# Mutating an antibody against a ParB N-terminal domain-containing protein

The target is a ParB N-terminal domain-containing protein from Actinomycetes: MSQREFFQFLAYRWDVTKAQQIAATLPVHRFDPQPWFGWLNAVALNEEHISTVDLDRPIIAVRLREAEGNAMIIDGWHRIARAQREGVTALPIVVLSEDQEYQVRIFGGDKPGKHGS

The starting antibody Fv, with heavy (H:) and light (L:) chains each numbered sequentially, is: VH: QVQLVQSGGEVKKPGASVKVSCKASGYVLKNSLISWVRQAPGQGLEWMGWIHVGFRVTKYAQKVQGRVSMTIDTHTSTANMELRSLRSDDTAVYYCAKTRPPDILDYDYDDGYVWGQGTTVTVSS VL: DVVMTQSPLSLPVTLGQPASISCRSSQSLVRSSGNSMLSWFQQRPGQSPRRLIYKASNRASGVPDRFSGSGSGTDFTLKISRVEAEDVGVYYCMQDFQHPYTFGGGTKVEIK

Every structure and binding outcome here is a prediction, with no measured affinity behind it.

## H:Gly112 to Glu

We begin in CDR-H3 with H:Gly112 to Glu, and the mutant ranks about level with the start. Neither antibody can be placed reliably on the target, so we have no contacts to interpret. The starting design remains the incumbent, our best so far.

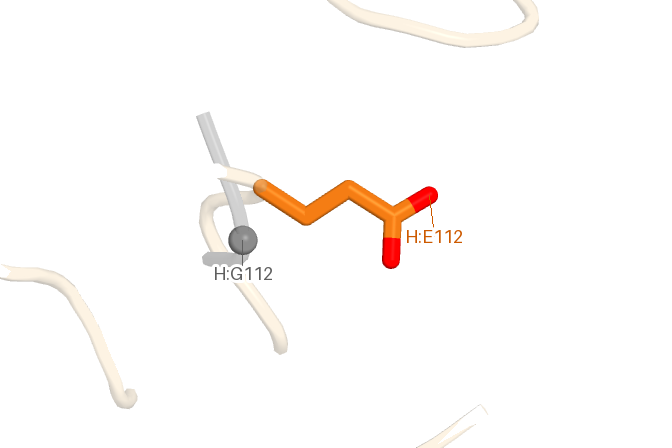
H:Gly112 to Glu, with the old side chain gray and the new one orange; target residues, blue in close-ups, are too distant to appear here. Dashes in these pictures mark polar contacts in a single prediction; the description keeps to bonds found in a majority of the models.

## H:Ile104 to Ala

In the same loop, H:Ile104 to Ala ranks worse. Alanine removes most of a branched hydrophobic side chain, which may leave less surface to bury. With both poses uncertain, that is only a guess.

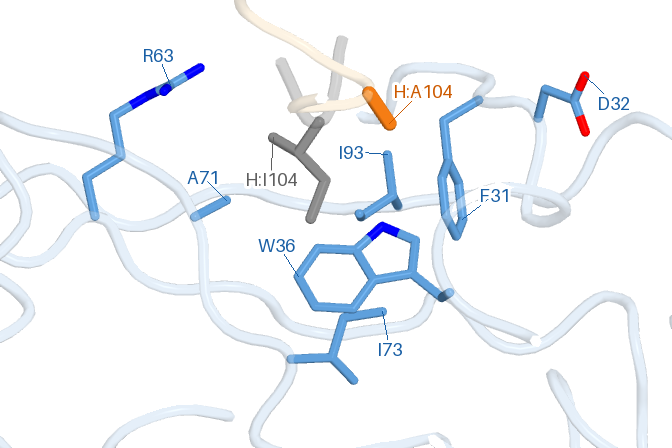
H:Ile104 to Ala, among target residues including Phe31, Trp36, Ile73 and Ile93.

## H:Pro102 to Gln and H:Leu105 to Glu

Combine H:Pro102 to Gln with H:Leu105 to Glu, and predicted affinity is lower. One mutation frees the CDR-H3 backbone from proline's ring, and the other swaps a hydrocarbon for a charge. Either could be costly, and there is no dependable pose to help us choose.

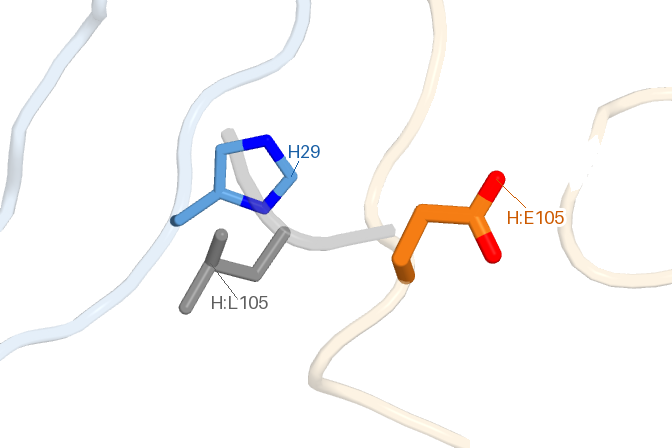
H:Leu105 to Glu beside target His29, with the old binder overlaid on the new pose.

## H:Leu105 to Thr

On its own, H:Leu105 to Thr also ranks lower. The placement is still unsettled, but threonine is shorter and more polar than leucine, so we might infer a preference for hydrophobic bulk here. We keep the starting design.

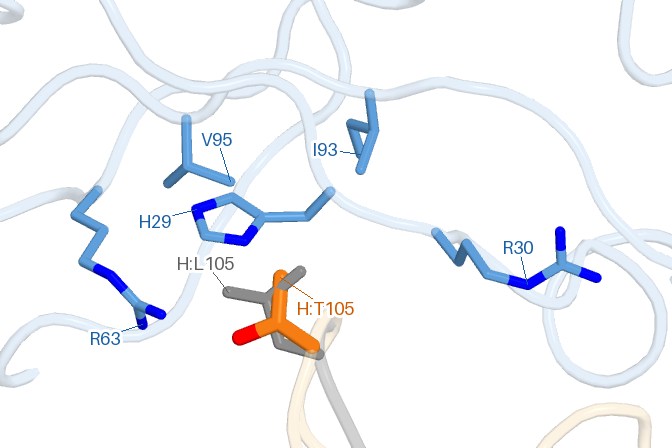
H:Leu105 to Thr, with target His29, Arg30, Arg63, Ile93 and Val95.

## H:Gly54 to Tyr and H:Tyr109 to Phe

Now take H:Gly54 to Tyr together with H:Tyr109 to Phe. This mutant ranks far better and becomes the incumbent.

For the first time we have a pose we can read. In CDR-H2, where glycine offered no side chain, H:Tyr54 hydrogen-bonds to target Tyr12 and lies against Tyr12, Glu66 and Ala67. Tyrosine suits such a mixed patch, with a ring for packing and a hydroxyl for polar partners. H:Phe109, in CDR-H3, makes no lasting contact. That points toward position 54, although this pair alone cannot settle the credit.

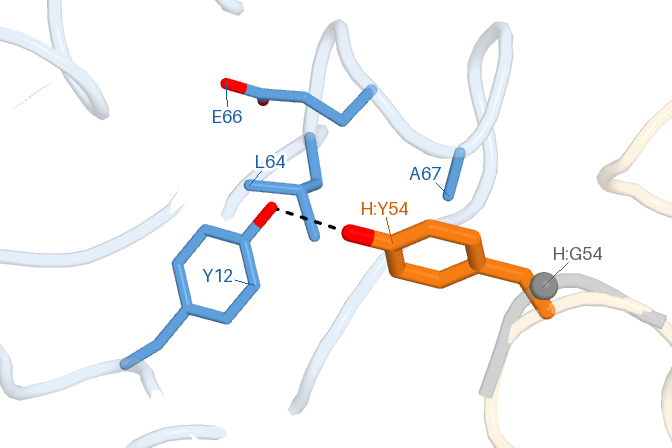
H:Gly54 to Tyr, with target Tyr12, Leu64, Glu66 and Ala67.

## H:Tyr54 to Ser and L:Phe97 to Leu

With H:Tyr54 to Ser and L:Phe97 to Leu, the antibody is less likely to bind, by the model. Serine keeps a hydroxyl but apparently lacks the reach: it loses target Tyr12 and only grazes Leu10 and Ala67. Nearby, H:Tyr27 lets go of target Glu68, and H:Lys30 of Ala67.

There are gains too. In CDR-L3, leucine sits more firmly against target Gln34 than phenylalanine did, while H:Val57 meets target Phe9 and H:Tyr107 engages Asp32. They do not rescue the pair.

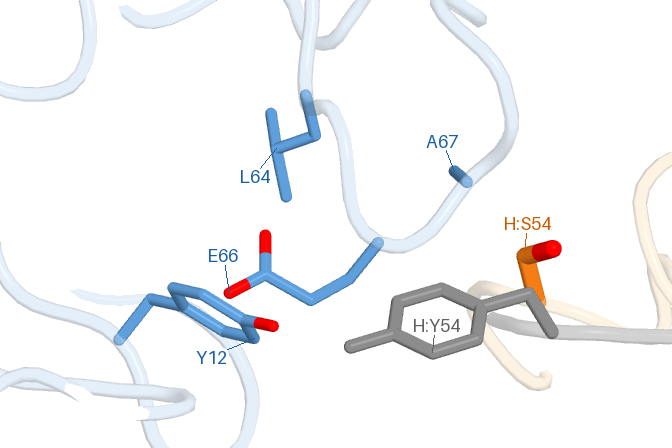
H:Tyr54 to Ser, near target Tyr12, Leu64, Glu66 and Ala67.

## L:Arg31 to Ser and L:Gln98 to Leu

Together, L:Arg31 to Ser and L:Gln98 to Leu are predicted to destabilize the complex. The CDR-L1 arginine stretches along target Asp32, Gln34 and Pro35, forming a salt bridge with the aspartate. Short, neutral serine keeps none of this. Position L:98 contacts target Gln34 either way, so the missing arginine is the likelier cause. New contacts from H:Asn31 to target Asn70 and from L:Phe97 to Pro35 fail to compensate, and H:Phe55 slips off target Ala67.

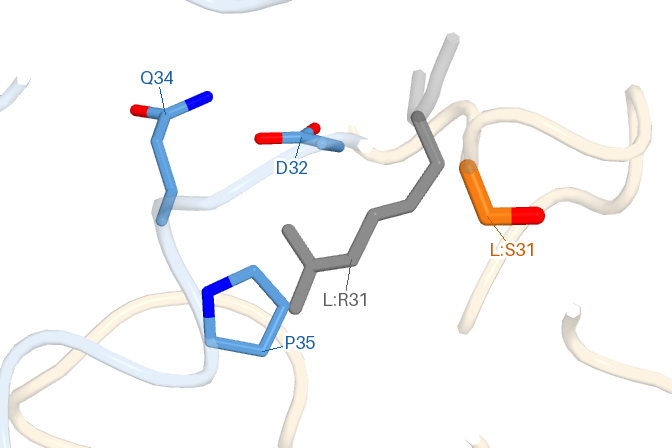
L:Arg31 to Ser, with target Asp32, Gln34 and Pro35.

## H:Val57 to Thr and H:Tyr107 to Glu

The mutant carrying H:Val57 to Thr and H:Tyr107 to Glu ranks worse. The CDR-H2 valine rests on Trp39 and Ala42, in a helical part of the target. Threonine has a similar shape, with a hydroxyl replacing a methyl, and retains only Trp39. Perhaps this nonpolar patch disfavors the hydroxyl. However, H:107 also loses its faint contact with target Arg63, and H:Lys30 leaves Ala67, so the blame may be shared.

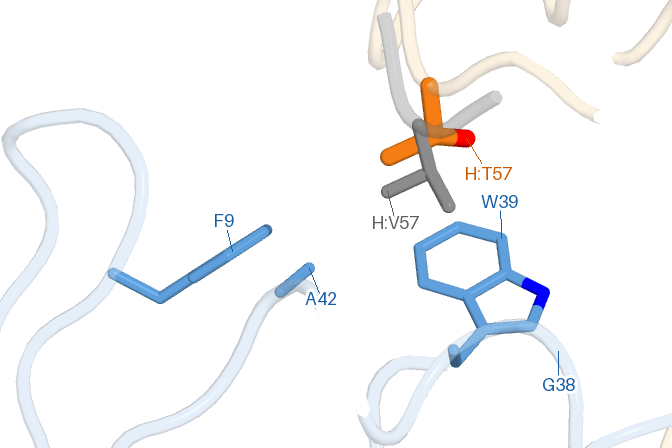
H:Val57 to Thr, with target Phe9, Gly38, Trp39 and Ala42.

## H:Ile104 to Ser

After H:Ile104 to Ser, predicted affinity is far lower. In the incumbent, this isoleucine nestles among target Phe31, Trp36, Ala61, Ala71, Ile73 and Ile93, a hydrophobic pocket built mostly from strands. With serine, the antibody no longer finds a convincing pose. A small side chain presumably leaves the pocket unfilled, which would also explain the earlier alanine result.

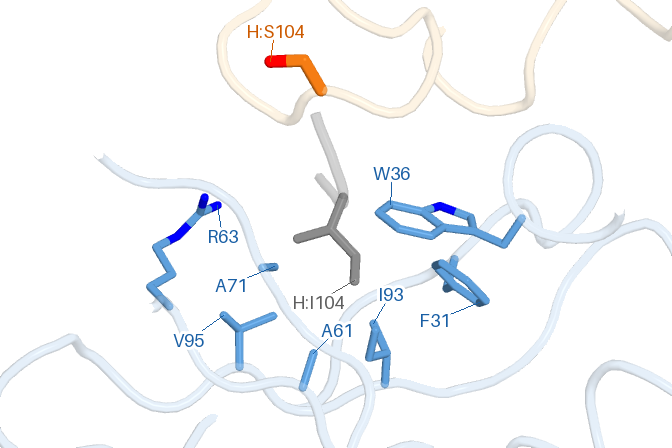
H:Ile104 to Ser overlaid on the earlier design's pose, with target residues including Phe31, Trp36, Ala71 and Ile93.

## H:Leu29 to Ser

In CDR-H1, H:Leu29 to Ser ranks higher, giving us a new incumbent. Leucine merely brushes Glu68 on a target loop, whereas serine hydrogen-bonds to it. A hydroxyl is plausibly the better neighbor for that acidic residue.

Elsewhere, H:Asn31 gains a hydrogen bond to target Asn70, L:Gln98 gains one to Gln34, and H:Tyr54 reaches Leu64. Notice how much the setting matters: trading a hydrophobic residue for serine has opposite effects in the pocket and beside this loop.

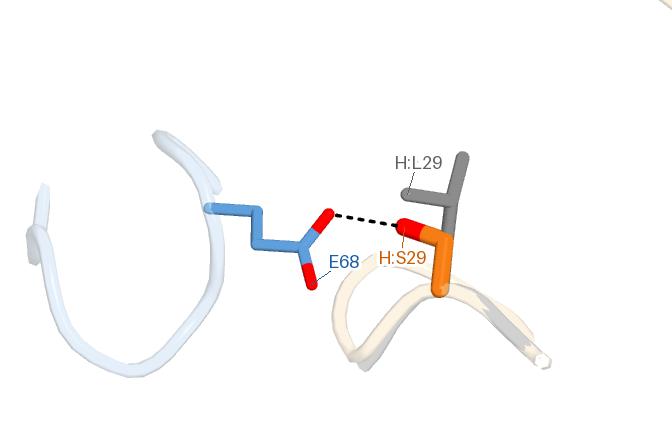
H:Leu29 to Ser, beside target Glu68.

## H:Phe109 to Tyr

The reversal H:Phe109 to Tyr leaves predicted affinity essentially unchanged. Neither ring holds a contact with the target. This isolates half of our earlier pair and suggests that H:Tyr54 supplied the large gain. The incumbent keeps phenylalanine.

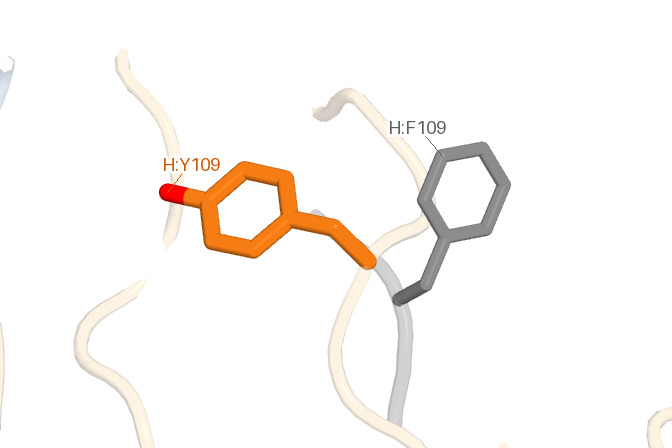
H:Phe109 to Tyr, with no target residue near enough to draw.

## H:Tyr27 to Lys and H:Asp103 to Tyr

Next come H:Tyr27 to Lys and H:Asp103 to Tyr, and the mutant ranks far worse. You might expect lysine to pair with target Glu68, but it hardly makes contact, whereas the CDR-H1 tyrosine offered both packing and a hydrogen bond. In CDR-H3, the aspartate's salt bridge to target Arg63 gives way to a glancing contact with Trp36.

Hydrogen bonds from the H:Lys30 backbone to target Glu68 and from H:His52 to Asn70 disappear as well. Both mutations remove specific polar interactions, so we cannot divide the loss between them.

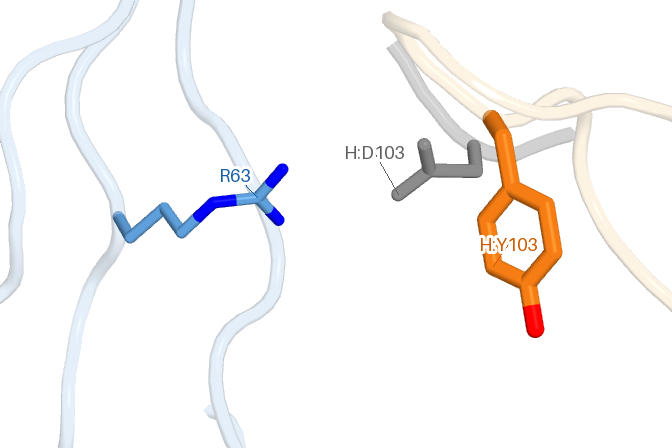
H:Asp103 to Tyr, beside target Arg63.

## H:Leu33 to Tyr and H:Pro101 to Glu

The pair H:Leu33 to Tyr and H:Pro101 to Glu is predicted to stabilize the complex, and we carry both forward. The CDR-H1 leucine has no regular partner, but the longer tyrosine hydrogen-bonds to target Trp39. In CDR-H3, proline only skims target Asn70, while glutamate lies against both Asn70 and Trp36, apparently contributing reach rather than a salt bridge.

H:Trp50 also settles against target Gly38, although H:Lys30, H:His52 and H:Tyr54 give up contacts with Ala67, Asn70 and Leu64, respectively. A closer fit to the helical surface may outweigh those losses, with either mutation or both responsible.

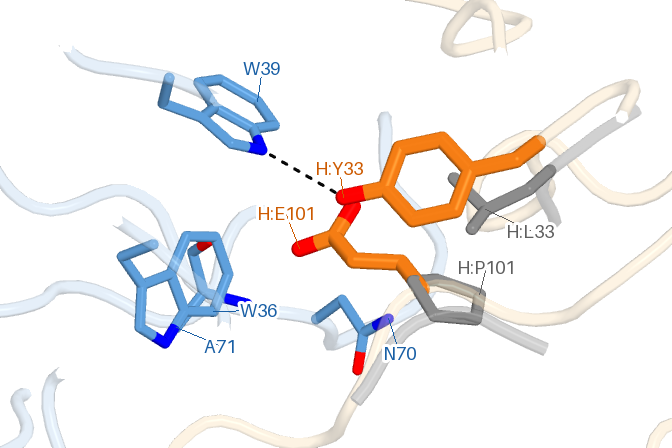
H:Pro101 to Glu and H:Leu33 to Tyr, with target Trp36, Trp39, Asn70 and Ala71.

## L:Ser32 to Ala

In CDR-L1, L:Ser32 to Ala ranks about the same. Serine lightly touches target Arg30, Asp32, Thr89 and Ala90, while alanine rests on Thr89. Its neighbor L:Arg31 trades target Pro35 for Thr89. This looks like an even exchange, and the incumbent stands.

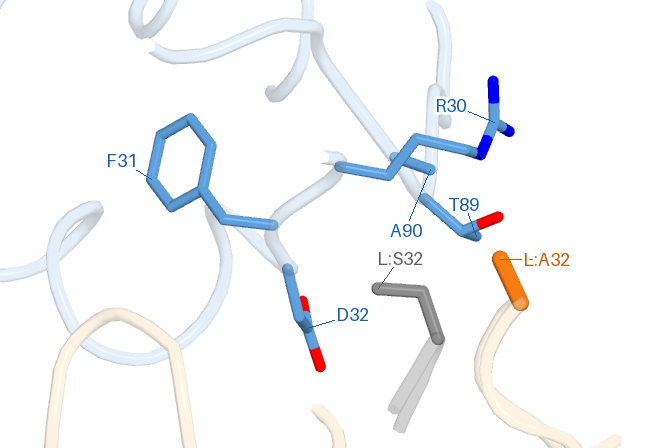
L:Ser32 to Ala, with target Arg30, Phe31, Asp32, Thr89 and Ala90.

## H:Thr99 to Ser and H:Tyr107 to Asp

With H:Thr99 to Ser and H:Tyr107 to Asp, the antibody is about as likely to bind, by the model. Neither CDR-H3 position consistently meets the target, before or after. H:Trp50 gains packing with target Trp39 and L:Ser32 gains hydrogen bonds to Asp32; the contacts do not explain why these bring no benefit. Neither mutation is kept.

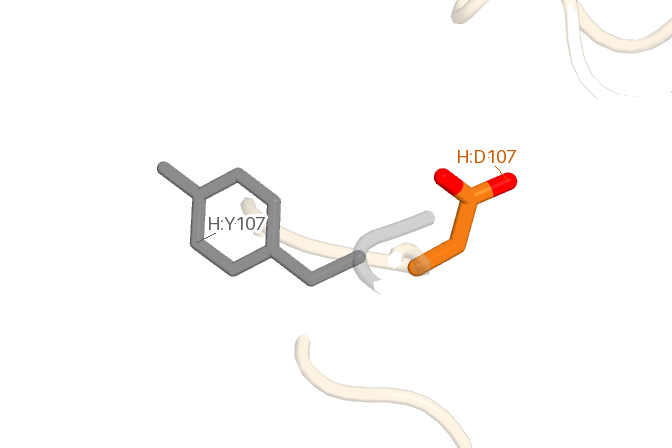
H:Tyr107 to Asp, with the old binder overlaid on the new pose and no target residue within drawing range.

## H:Ser29 to Arg and L:Arg31 to Gly

Predicted affinity is lower for H:Ser29 to Arg with L:Arg31 to Gly. The new heavy-chain arginine replaces serine's hydrogen bond to target Glu68 with a salt bridge. On the light chain, though, packing across target Asp32, Gln34 and Pro35 dwindles to a slight touch on Asp32, even as L:Ser32 picks up contacts with Arg30 and Asp32. Both mutants lacking L:Arg31 rank lower, which suggests it matters, although neither tests it alone.

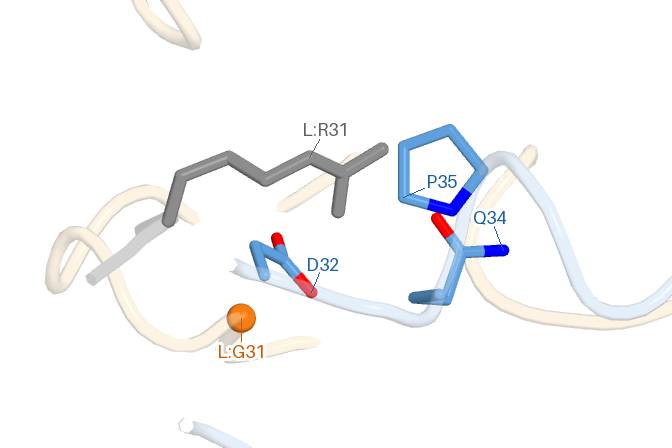
L:Arg31 to Gly, with target Asp32, Gln34 and Pro35.

## H:Asn31 to Met and H:Tyr54 to Trp

Put in H:Asn31 to Met and H:Tyr54 to Trp, and the mutant ranks lower. Methionine keeps the contact with target Asn70 and adds Ala67. Tryptophan still covers target Tyr12 and Glu66 and adds Leu64 and Ala67, but the hydrogen bond to Tyr12 is gone, and H:Phe55 loses Leu64. The larger ring may be sacrificing a polar bond while crowding its neighbor, though methionine could also contribute.

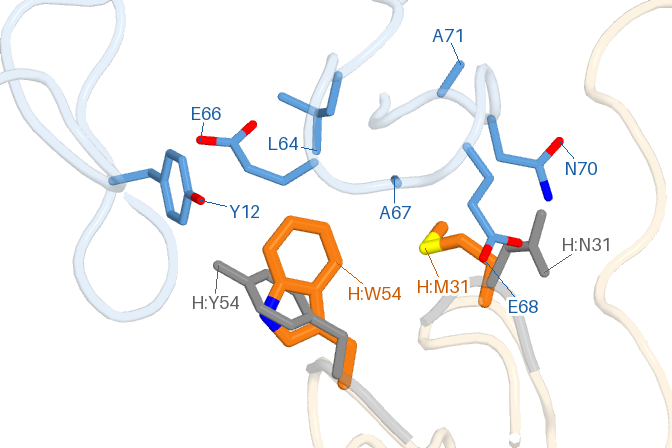
H:Tyr54 to Trp and H:Asn31 to Met, with target residues including Tyr12, Leu64, Glu66, Ala67 and Asn70.

## What this target wants from a binder

Our best design carries H:Leu29 to Ser, H:Leu33 to Tyr, H:Gly54 to Tyr, H:Pro101 to Glu and H:Tyr109 to Phe. It ranks far better than the start, and its interface is predicted with confidence.

Its sequence is: VH: QVQLVQSGGEVKKPGASVKVSCKASGYVSKNSYISWVRQAPGQGLEWMGWIHVYFRVTKYAQKVQGRVSMTIDTHTSTANMELRSLRSDDTAVYYCAKTREPDILDYDFDDGYVWGQGTTVTVSS VL: DVVMTQSPLSLPVTLGQPASISCRSSQSLVRSSGNSMLSWFQQRPGQSPRRLIYKASNRASGVPDRFSGSGSGTDFTLKISRVEAEDVGVYYCMQDFQHPYTFGGGTKVEIK

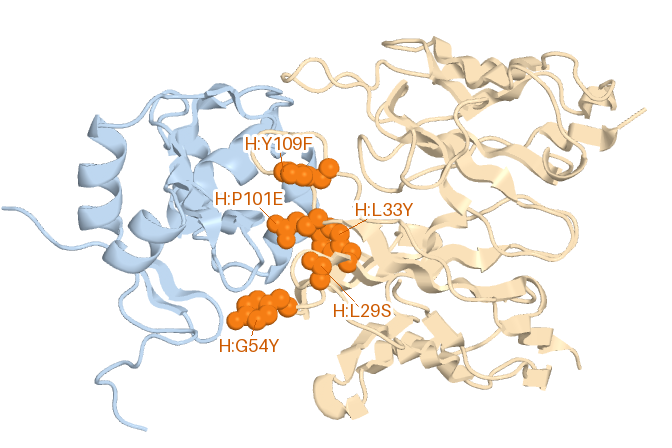
The whole final complex, with the target pale blue, the binder pale orange and the side chains that differ from the start as orange spheres.

The predictions favor a hydrophobic center. H:Ile104 fills the pocket around target Phe31 and Trp36, with H:Leu105 alongside on His29 and Val95. From CDR-H2, H:Phe55 and H:Val57 cover the patch around target Phe9 and Trp39, and H:54 does best as a tyrosine that both packs and hydrogen-bonds with Tyr12.

Around that center, they favor polar partners of suitable reach: H:Tyr27 and H:Ser29 for target Glu68, H:Tyr33 for Trp39, and H:Asp103 for Arg63. The long side chains of H:Glu101 and L:Arg31 add packing near target Trp36 and Asp32, respectively. Apart from H:Ser29, support for these comes from paired mutations.

By the model, H:109 accepts either phenylalanine or tyrosine, and modest changes at H:99 and L:32 matter little. What to avoid is a small or polar residue at H:104 or H:105, and probably the loss of H:Asp103 or L:Arg31, or extra bulk that costs an existing hydrogen bond.